Student: The target is the translationally-controlled tumor protein homolog from Aspergillus.

Its sequence is: MYVYKDVLTGAKLFVDLSPITEVDGFVYEVECPKEVDILETFNLQPVEMDKDSYHNYTRKYLRHLSHHLLSKSDNREEVLAFGKSFDAYVKDKVLPHFDDFEPVWFKGESKMVLLIGKRDDGTLYLKYWKHGLEREEVEEENERDEWEFKYGKYGSHHEEEEDDDDDEN

The starting design, a 67-residue minibinder, is: QRPLTEEEKAKKLKLFKQLAEVMLEVFGQPVNDKGEIEWLQDAEPGEYSEQERELIRQAIEEVLAAQ

Co-folded model of the target and the binder:
Amino acid sequence: MYVYKDVLTGAKLFVDLSPITEVDGFVYEVECPKEVDILETFNLQPVEMDKDSYHNYTRKYLRHLSHHLLSKSDNREEVLAFGKSFDAYVKDKVLPHFDDFEPVWFKGESKMVLLIGKRDDGTLYLKYWKHGLEREEVEEENERDEWEFKYGKYGSHHEEEEDDDDDEN
Amino acid sequence: QRPLTEEEKAKKLKLFKQLAEVMLEVFGQPVNDKGEIEWLQDAEPGEYSEQERELIRQAIEEVLAAQ
């Protein structure tokens, strides 16, 4: 399994045990597992932000992310093109629908404000900024078991009983 | 906090100028109605040292002068 980390802080935000969909080239949408609390499972708390406050925070977030990207590659033109596209995406695709979302904050160290959305069938999901994420393979069995417990797996081998000893972590 | 070397200052200034250009092009004017630099007003406590804050002011001035 893969863990997705905040590129700015290294915080472990979520794992690929729930469906992940890339949307519009800027967002990963992560579905909440059924029968679990989204706030507890993803370590979140509600944050009081109106539309203008959210927009201002995304601009601050873009500054942090742009600083990170420039320090890695020193490619001003690429970072500039990204920044314009990111700001346009927020203004054109997110803000018009802001009232449909609940803004939440990761309780650990993260610079990313997240949005909780709801599908037509009532399924909850999270919007994560794709460019603020870096994935890493989970190596240790204890960490894998902790993530499976959080997602409602309780360490069960729901498909392949008794082959956990094949794990190399 | 130790003084930055001239080489470190030059490297940081280059990075801050690039970031100032990005912020200017994406968001427009970097200075609010009170003449304050919005970047530094929005920065978290301790995010930048006093030497870095001065380099950011210099970067913004140089980018604006090149307009």

Where do they meet?

Tutor: On a helical surface of the target, where L62, L70 and L80 lie among basic residues such as R59, K60, R63, R76 and K84. Of the residues we discuss, those numbered below 58 are the binder's and the rest are the target's. All structures and outcomes here are computed predictions, not laboratory measurements.

Student: Q18, in the binder's first helix, touches L70 and R76 and hydrogen-bonds to D74. E44, in a loop, forms a salt bridge with K60. Is the Q18E+E44S variant a weaker or stronger partner?

Tutor: Neither, by prediction, so the starting design remains the incumbent, our best so far. E18 keeps L70 and R76 but loses the hydrogen bond, and S44 has no lasting contact. Both lost polar links seem dispensable.

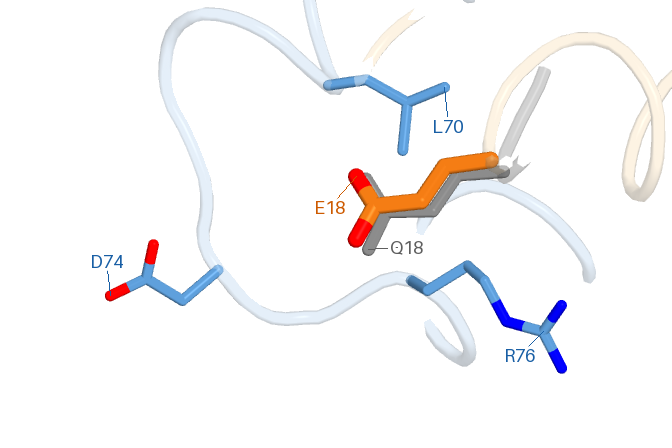
Q18E beside L70, D74 and R76, with the old side chain gray, the new one orange and target residues blue. Dashes in these pictures mark polar contacts in a single prediction; the text goes by what most predictions agree on, which may be fewer bonds.

Student: D42, in the second helix, has a backbone hydrogen bond with K60, which E44 also engages. Does D42N+E44D cost any binding?

Tutor: No, it gains predicted binding and becomes the incumbent. N42 only grazes K60 and R63, but D44 bridges both K60 and K111. E47 gains a hydrogen bond to H64, while Q18 leaves R76. The shorter acid may fit better between the lysines, though neither change is tested alone.

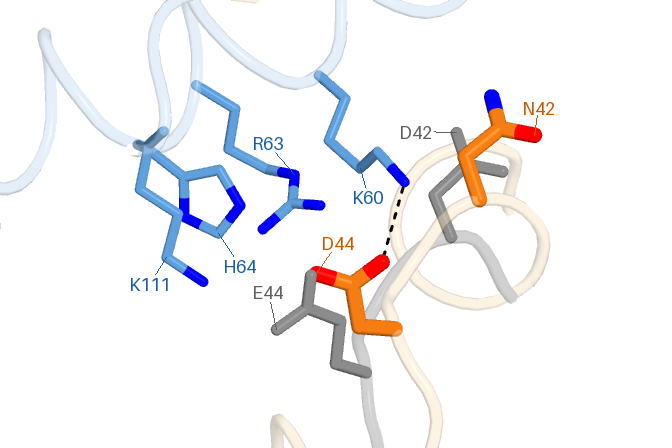
E44D and D42N with K60, R63, H64 and K111.

Student: In the first helix, M23 rests against R63, and F27 against R59, L62 and D87. Is M23S+F27L enhancing, neutral or detrimental?

Tutor: Strongly detrimental to modelled affinity. S23 loses touch with the target, and L27 retains only R59, adding a backbone hydrogen bond. L15 also leaves S71, and V26 leaves D87. Shrinking both side chains probably loosens this stretch of helix.

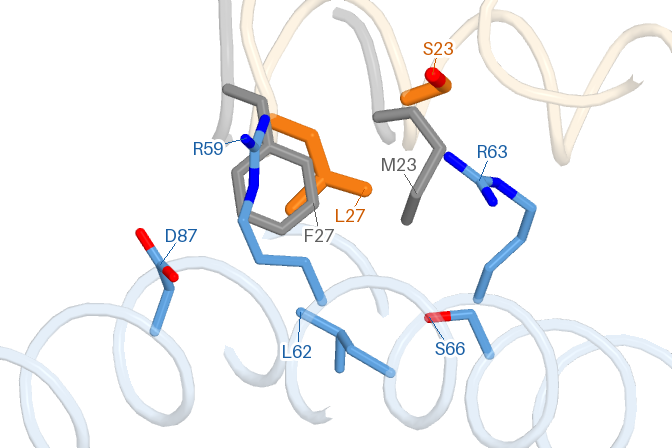
F27L and M23S with R59, L62, R63, S66 and D87.

Student: K14, in the first helix, now only brushes D74, while D44 pairs with both lysines. Is K14Y+D44S a better binder than the incumbent?

Tutor: No, they are predicted to be on par. Y14 hydrogen-bonds to D74, S44 just skims K60, and N42 gains a backbone hydrogen bond with K60. Either these gains offset the lost salt bridges, or those bridges matter little.

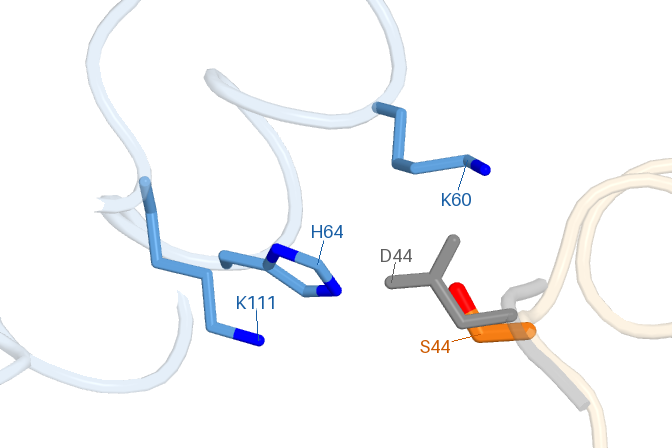
D44S with K60, H64 and K111.

Student: F27 contacts R59, L62 and D87, and N42 grazes K60 and R63. After F27W+N42S, is binding more or less avid?

Tutor: Less avid, in the model. W27 keeps R59 and L62 but loses D87, while S42 hydrogen-bonds to R63. The larger ring may fit awkwardly, though the serine could contribute.

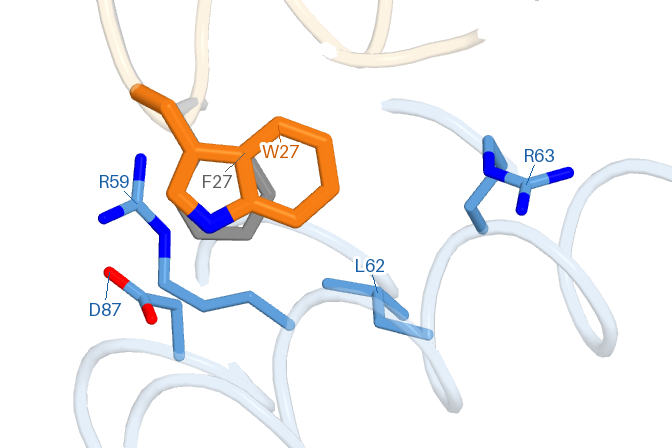
F27W with R59, L62, R63 and D87.

Student: W39, in the second helix, lies against R63, and D44 bridges K60 and K111. Rate W39Y+D44E as positive, negative or null for affinity.

Tutor: Null, as computed. Y39 still meets R63, suggesting that either aromatic ring can support the arginine. E44 keeps only K111, while N42 picks up contacts with K60 and R63, and K14 forms a salt bridge with D74.

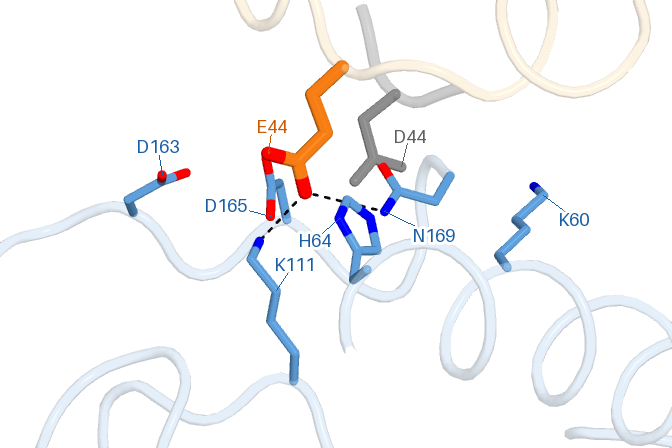
D44E with K60, H64, K111, D163, D165 and N169.

Student: L19, in the first helix, nestles among R63, S66, H67 and L70, while N42 has only faint contacts. Is L19S+N42D a weaker or stronger partner?

Tutor: Neither, the prediction says, so it is not kept. S19 hydrogen-bonds to H67, and D42 stays marginal. F16 gains H67 and E47 gains K111, while E47 and Y48 lose their bonds to R63 and E21 loses packing against R76. The new contacts may compensate for the missing leucine.

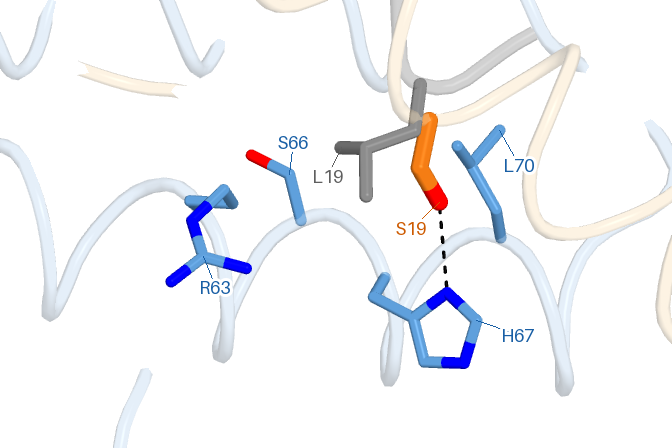
L19S with R63, S66, H67 and L70.

Student: Take that same L19, plus D44 between its lysines. Does L19E+D44H cost any binding?

Tutor: Yes, predicted binding falls sharply, and the binder cannot be placed reliably. Burying a charge near L70 could be costly, and histidine lacks the acid's attraction to lysines, but there are no dependable contacts to confirm either idea.

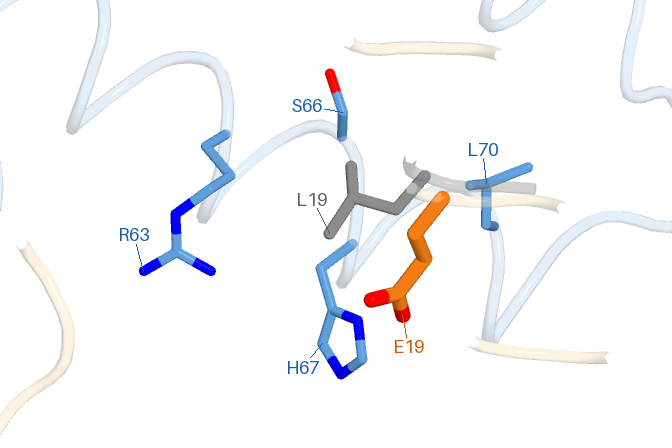
L19E with R63, S66, H67 and L70.

Student: L19 spans R63 to L70, and M23 also leans on R63. How would you classify L19M+M23I?

Tutor: Detrimental, in the prediction. M19 keeps R63 and H67 but loses S66 and L70. I23 hardly reaches R63, although E25 gains packing against K84. Both replacements are hydrophobic, so shape probably matters as well as greasiness.

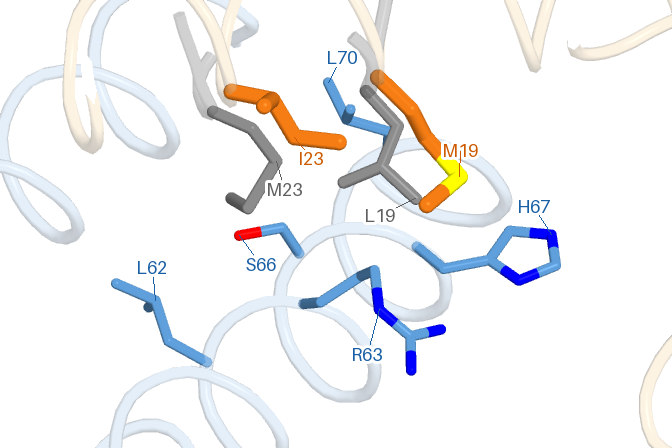
L19M and M23I with L62, R63, S66, H67 and L70.

Student: L19 sits by H67 and L70, and F27 by R59, L62 and D87. Does L19P+F27V bind better than the incumbent?

Tutor: No, it is predicted to be a far poorer binder, with no trustworthy arrangement on the target. Proline lacks the backbone hydrogen a helix needs, and valine has little reach, so either could be responsible.

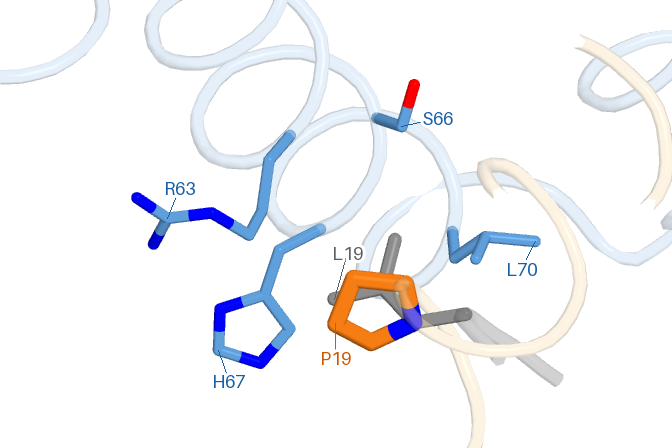
L19P with R63, S66, H67 and L70.

Student: V26 fits against G83, K84 and D87, and neighboring F27 against R59, L62 and D87. After V26E+F27V, is binding more or less avid?

Tutor: Much less avid, as modelled, and again the placement is uncertain. Glutamate might crowd G83 and repel D87. But both variants carrying F27V fare badly, so V26E cannot be singled out.

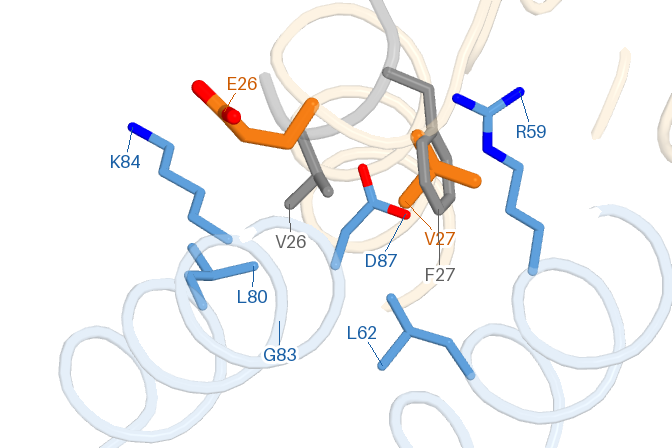
V26E and F27V with R59, L62, L80, G83, K84 and D87.

Student: F27 has those same partners, while Q29, in the following loop, has no steady one. How do you rate F27Q+Q29K?

Tutor: Positive for predicted affinity, and it is the new incumbent. Q27 gives up L62 and D87 but lies along R59 and hydrogen-bonds to its backbone. K29 stays uninvolved. Glutamine's reach and polar tip may suit this spot, though an indirect effect of K29 remains possible.

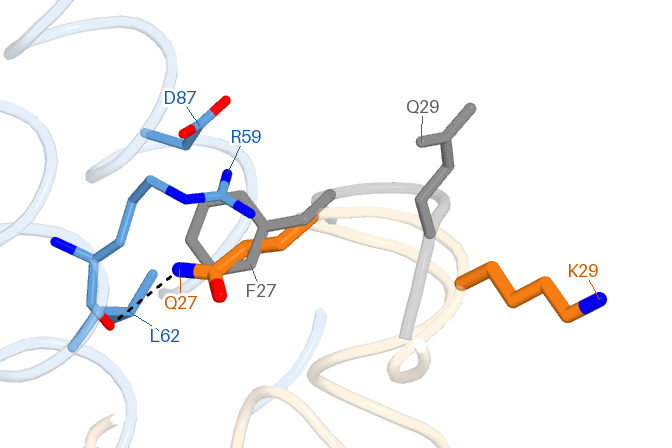
F27Q and Q29K with R59, L62 and D87.

Student: L19 now touches S66, H67 and L70, and E25, further along the helix, touches L80. Is L19I+E25Y a weaker or stronger partner?

Tutor: Weaker, the model suggests. I19 retains only H67, and Y25 meets K84 instead of L80. V26 trades K84 for L62, while L15 loses S71 and M23 loses L62. The altered shapes may shift how the helix sits.

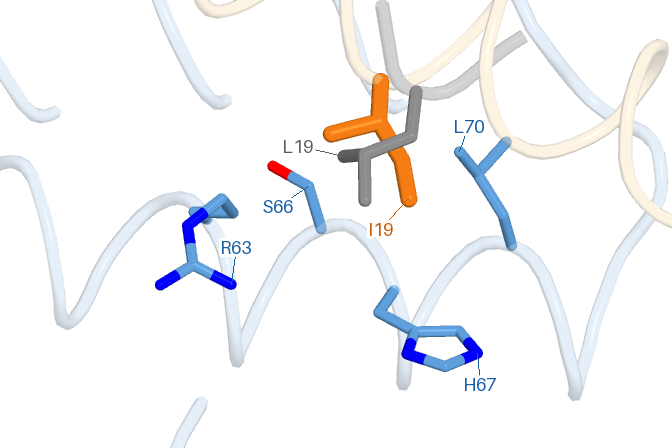
L19I with R63, S66, H67 and L70.

Student: E21, in the first helix, forms a salt bridge with R76, and E25 rests on L80. Does E21Q+E25V cost any binding?

Tutor: Yes, predicted binding drops. Q21 only brushes R76 and L80, while V25 contacts L80 and K84. L15, M23 and V26 shift as in the previous variant. Removing two acids beside basic residues is a plausible cause, and both variants replacing E25 do worse.

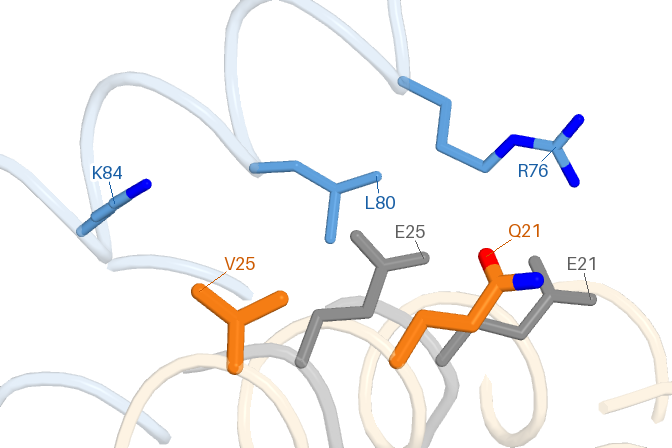
E25V and E21Q with R76, L80 and K84.

Student: M23 contacts L62 and R63. E47, in a loop, bridges to R63 and both touches and hydrogen-bonds to H64. How would you classify M23E+E47S?

Tutor: Severely detrimental, by computation. E23 gains a salt bridge with R63 but loses L62, and S47 scarcely meets H64. Y48 loses its hydrogen bond to R63, though Q27 gains one to R59. The new bonds apparently cannot replace the nonpolar packing and the loop's network.

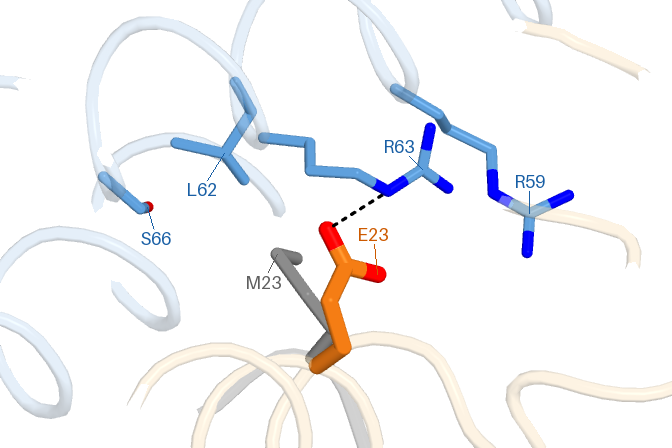
M23E with R59, L62, R63 and S66.

Student: Neither I37, in a loop, nor I56, in the third helix, has a steady target contact. Is I37V+I56V a better binder than the incumbent?

Tutor: Yes, far better in the prediction, and it takes over as incumbent. Neither valine engages the target, and Q18 even loses L70, so the contacts do not explain the gain. Perhaps trimming a methyl group from each helps the binder's own fold settle.

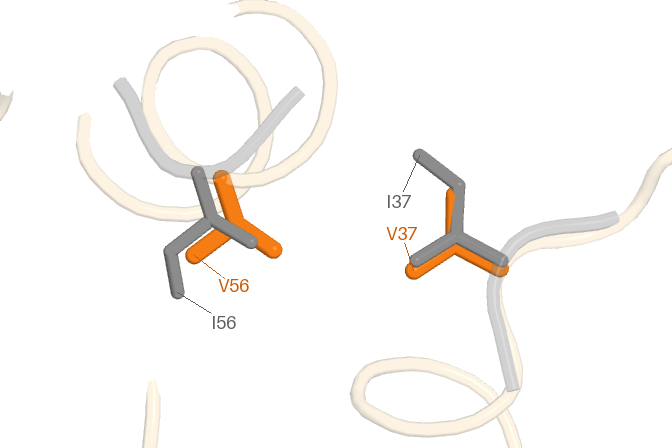
I37V and I56V, with no target residue near enough to draw.

Student: L24, in the first helix, has no lasting partner, while Q27 lies on R59 and bonds to its backbone. After L24V+Q27Y, is binding more or less avid?

Tutor: Less avid, as predicted. V24 remains out of contact. Y27 recovers phenylalanine's partners, R59, L62 and D87, but loses the hydrogen bond. That bond may be worth more than a ring, though valine could also unsettle the helix.

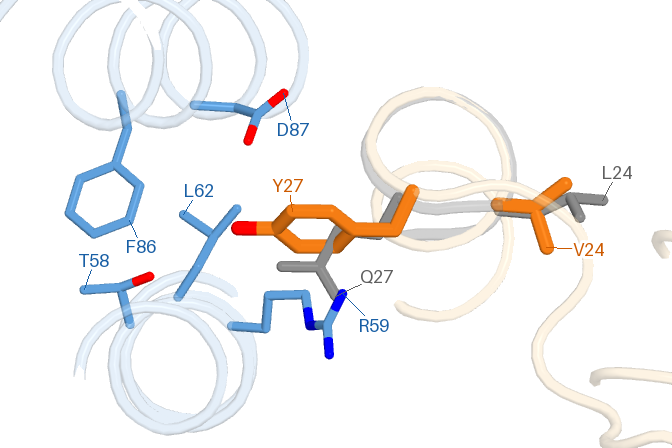
Q27Y and L24V with T58, R59, L62, F86 and D87.

Student: F16, in the first helix, grazes H67, and W39 lies against R63. How do you rate F16L+W39K?

Tutor: Strongly negative for computed affinity. L16 still grazes H67, but K39 makes no stable contact. E25 moves from K84 to R76, D44 gains a hydrogen bond to H64, and Q27 loses its bond to R59's backbone. Lysine probably suits an arginine neighbor poorly where tyrosine was tolerated, although F16L may also disturb the fold.

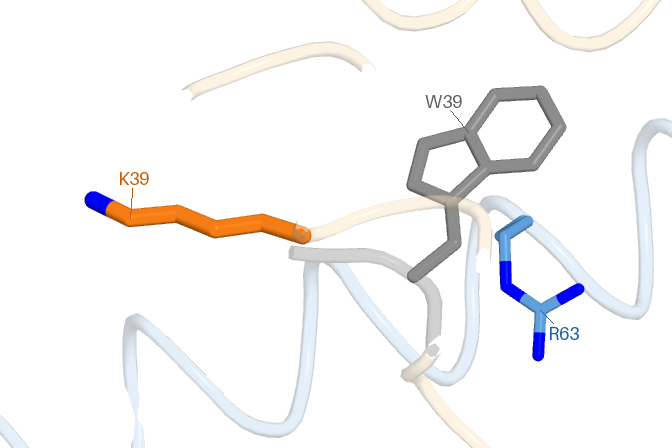
W39K with R63.

Student: Which design is best overall?

Tutor: The one carrying D42N+E44D, F27Q+Q29K and I37V+I56V. It is predicted to bind far better than the start, with a confidently modelled interface.

Its sequence is: QRPLTEEEKAKKLKLFKQLAEVMLEVQGKPVNDKGEVEWLQNADPGEYSEQERELVRQAIEEVLAAQ

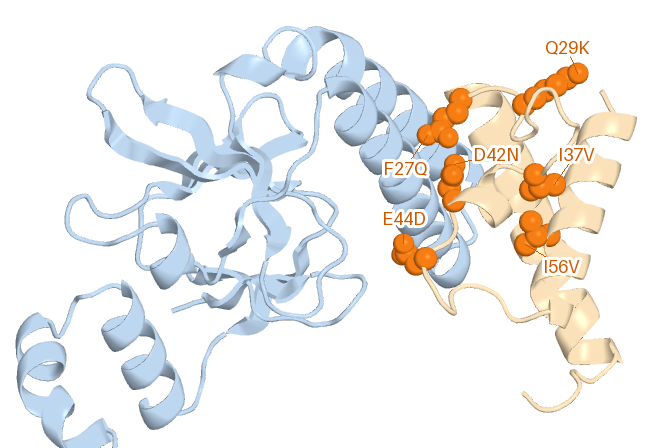
The final complex, with the target pale blue, the binder pale orange and side chains that differ from the start as orange spheres.

Student: What does this target want from a binder?

Tutor: The predictions favor a helix with a well-fitted nonpolar face: L15 and L19 by H67 and L70, V22 on L80, M23 on L62 and R63, and a small V26 by G83. Alongside, they favor acids at 21 and 25 for R76 and K84, and glutamine at 27 for R59's backbone. Around R63, they favor an aromatic ring at 39, with E47 and Y48 supplying polar bonds. D44 suits K60 and K111, though serine and glutamate are tolerated. Away from the interface, they favor valines at 37 and 56.

Because the changes come in pairs, the cautions are tentative. The predictions argue against proline or glutamate at 19, replacing M23, an acid at 26, valine or larger rings at 27, lysine at 39, and stripping the acids from 21, 25 and 47.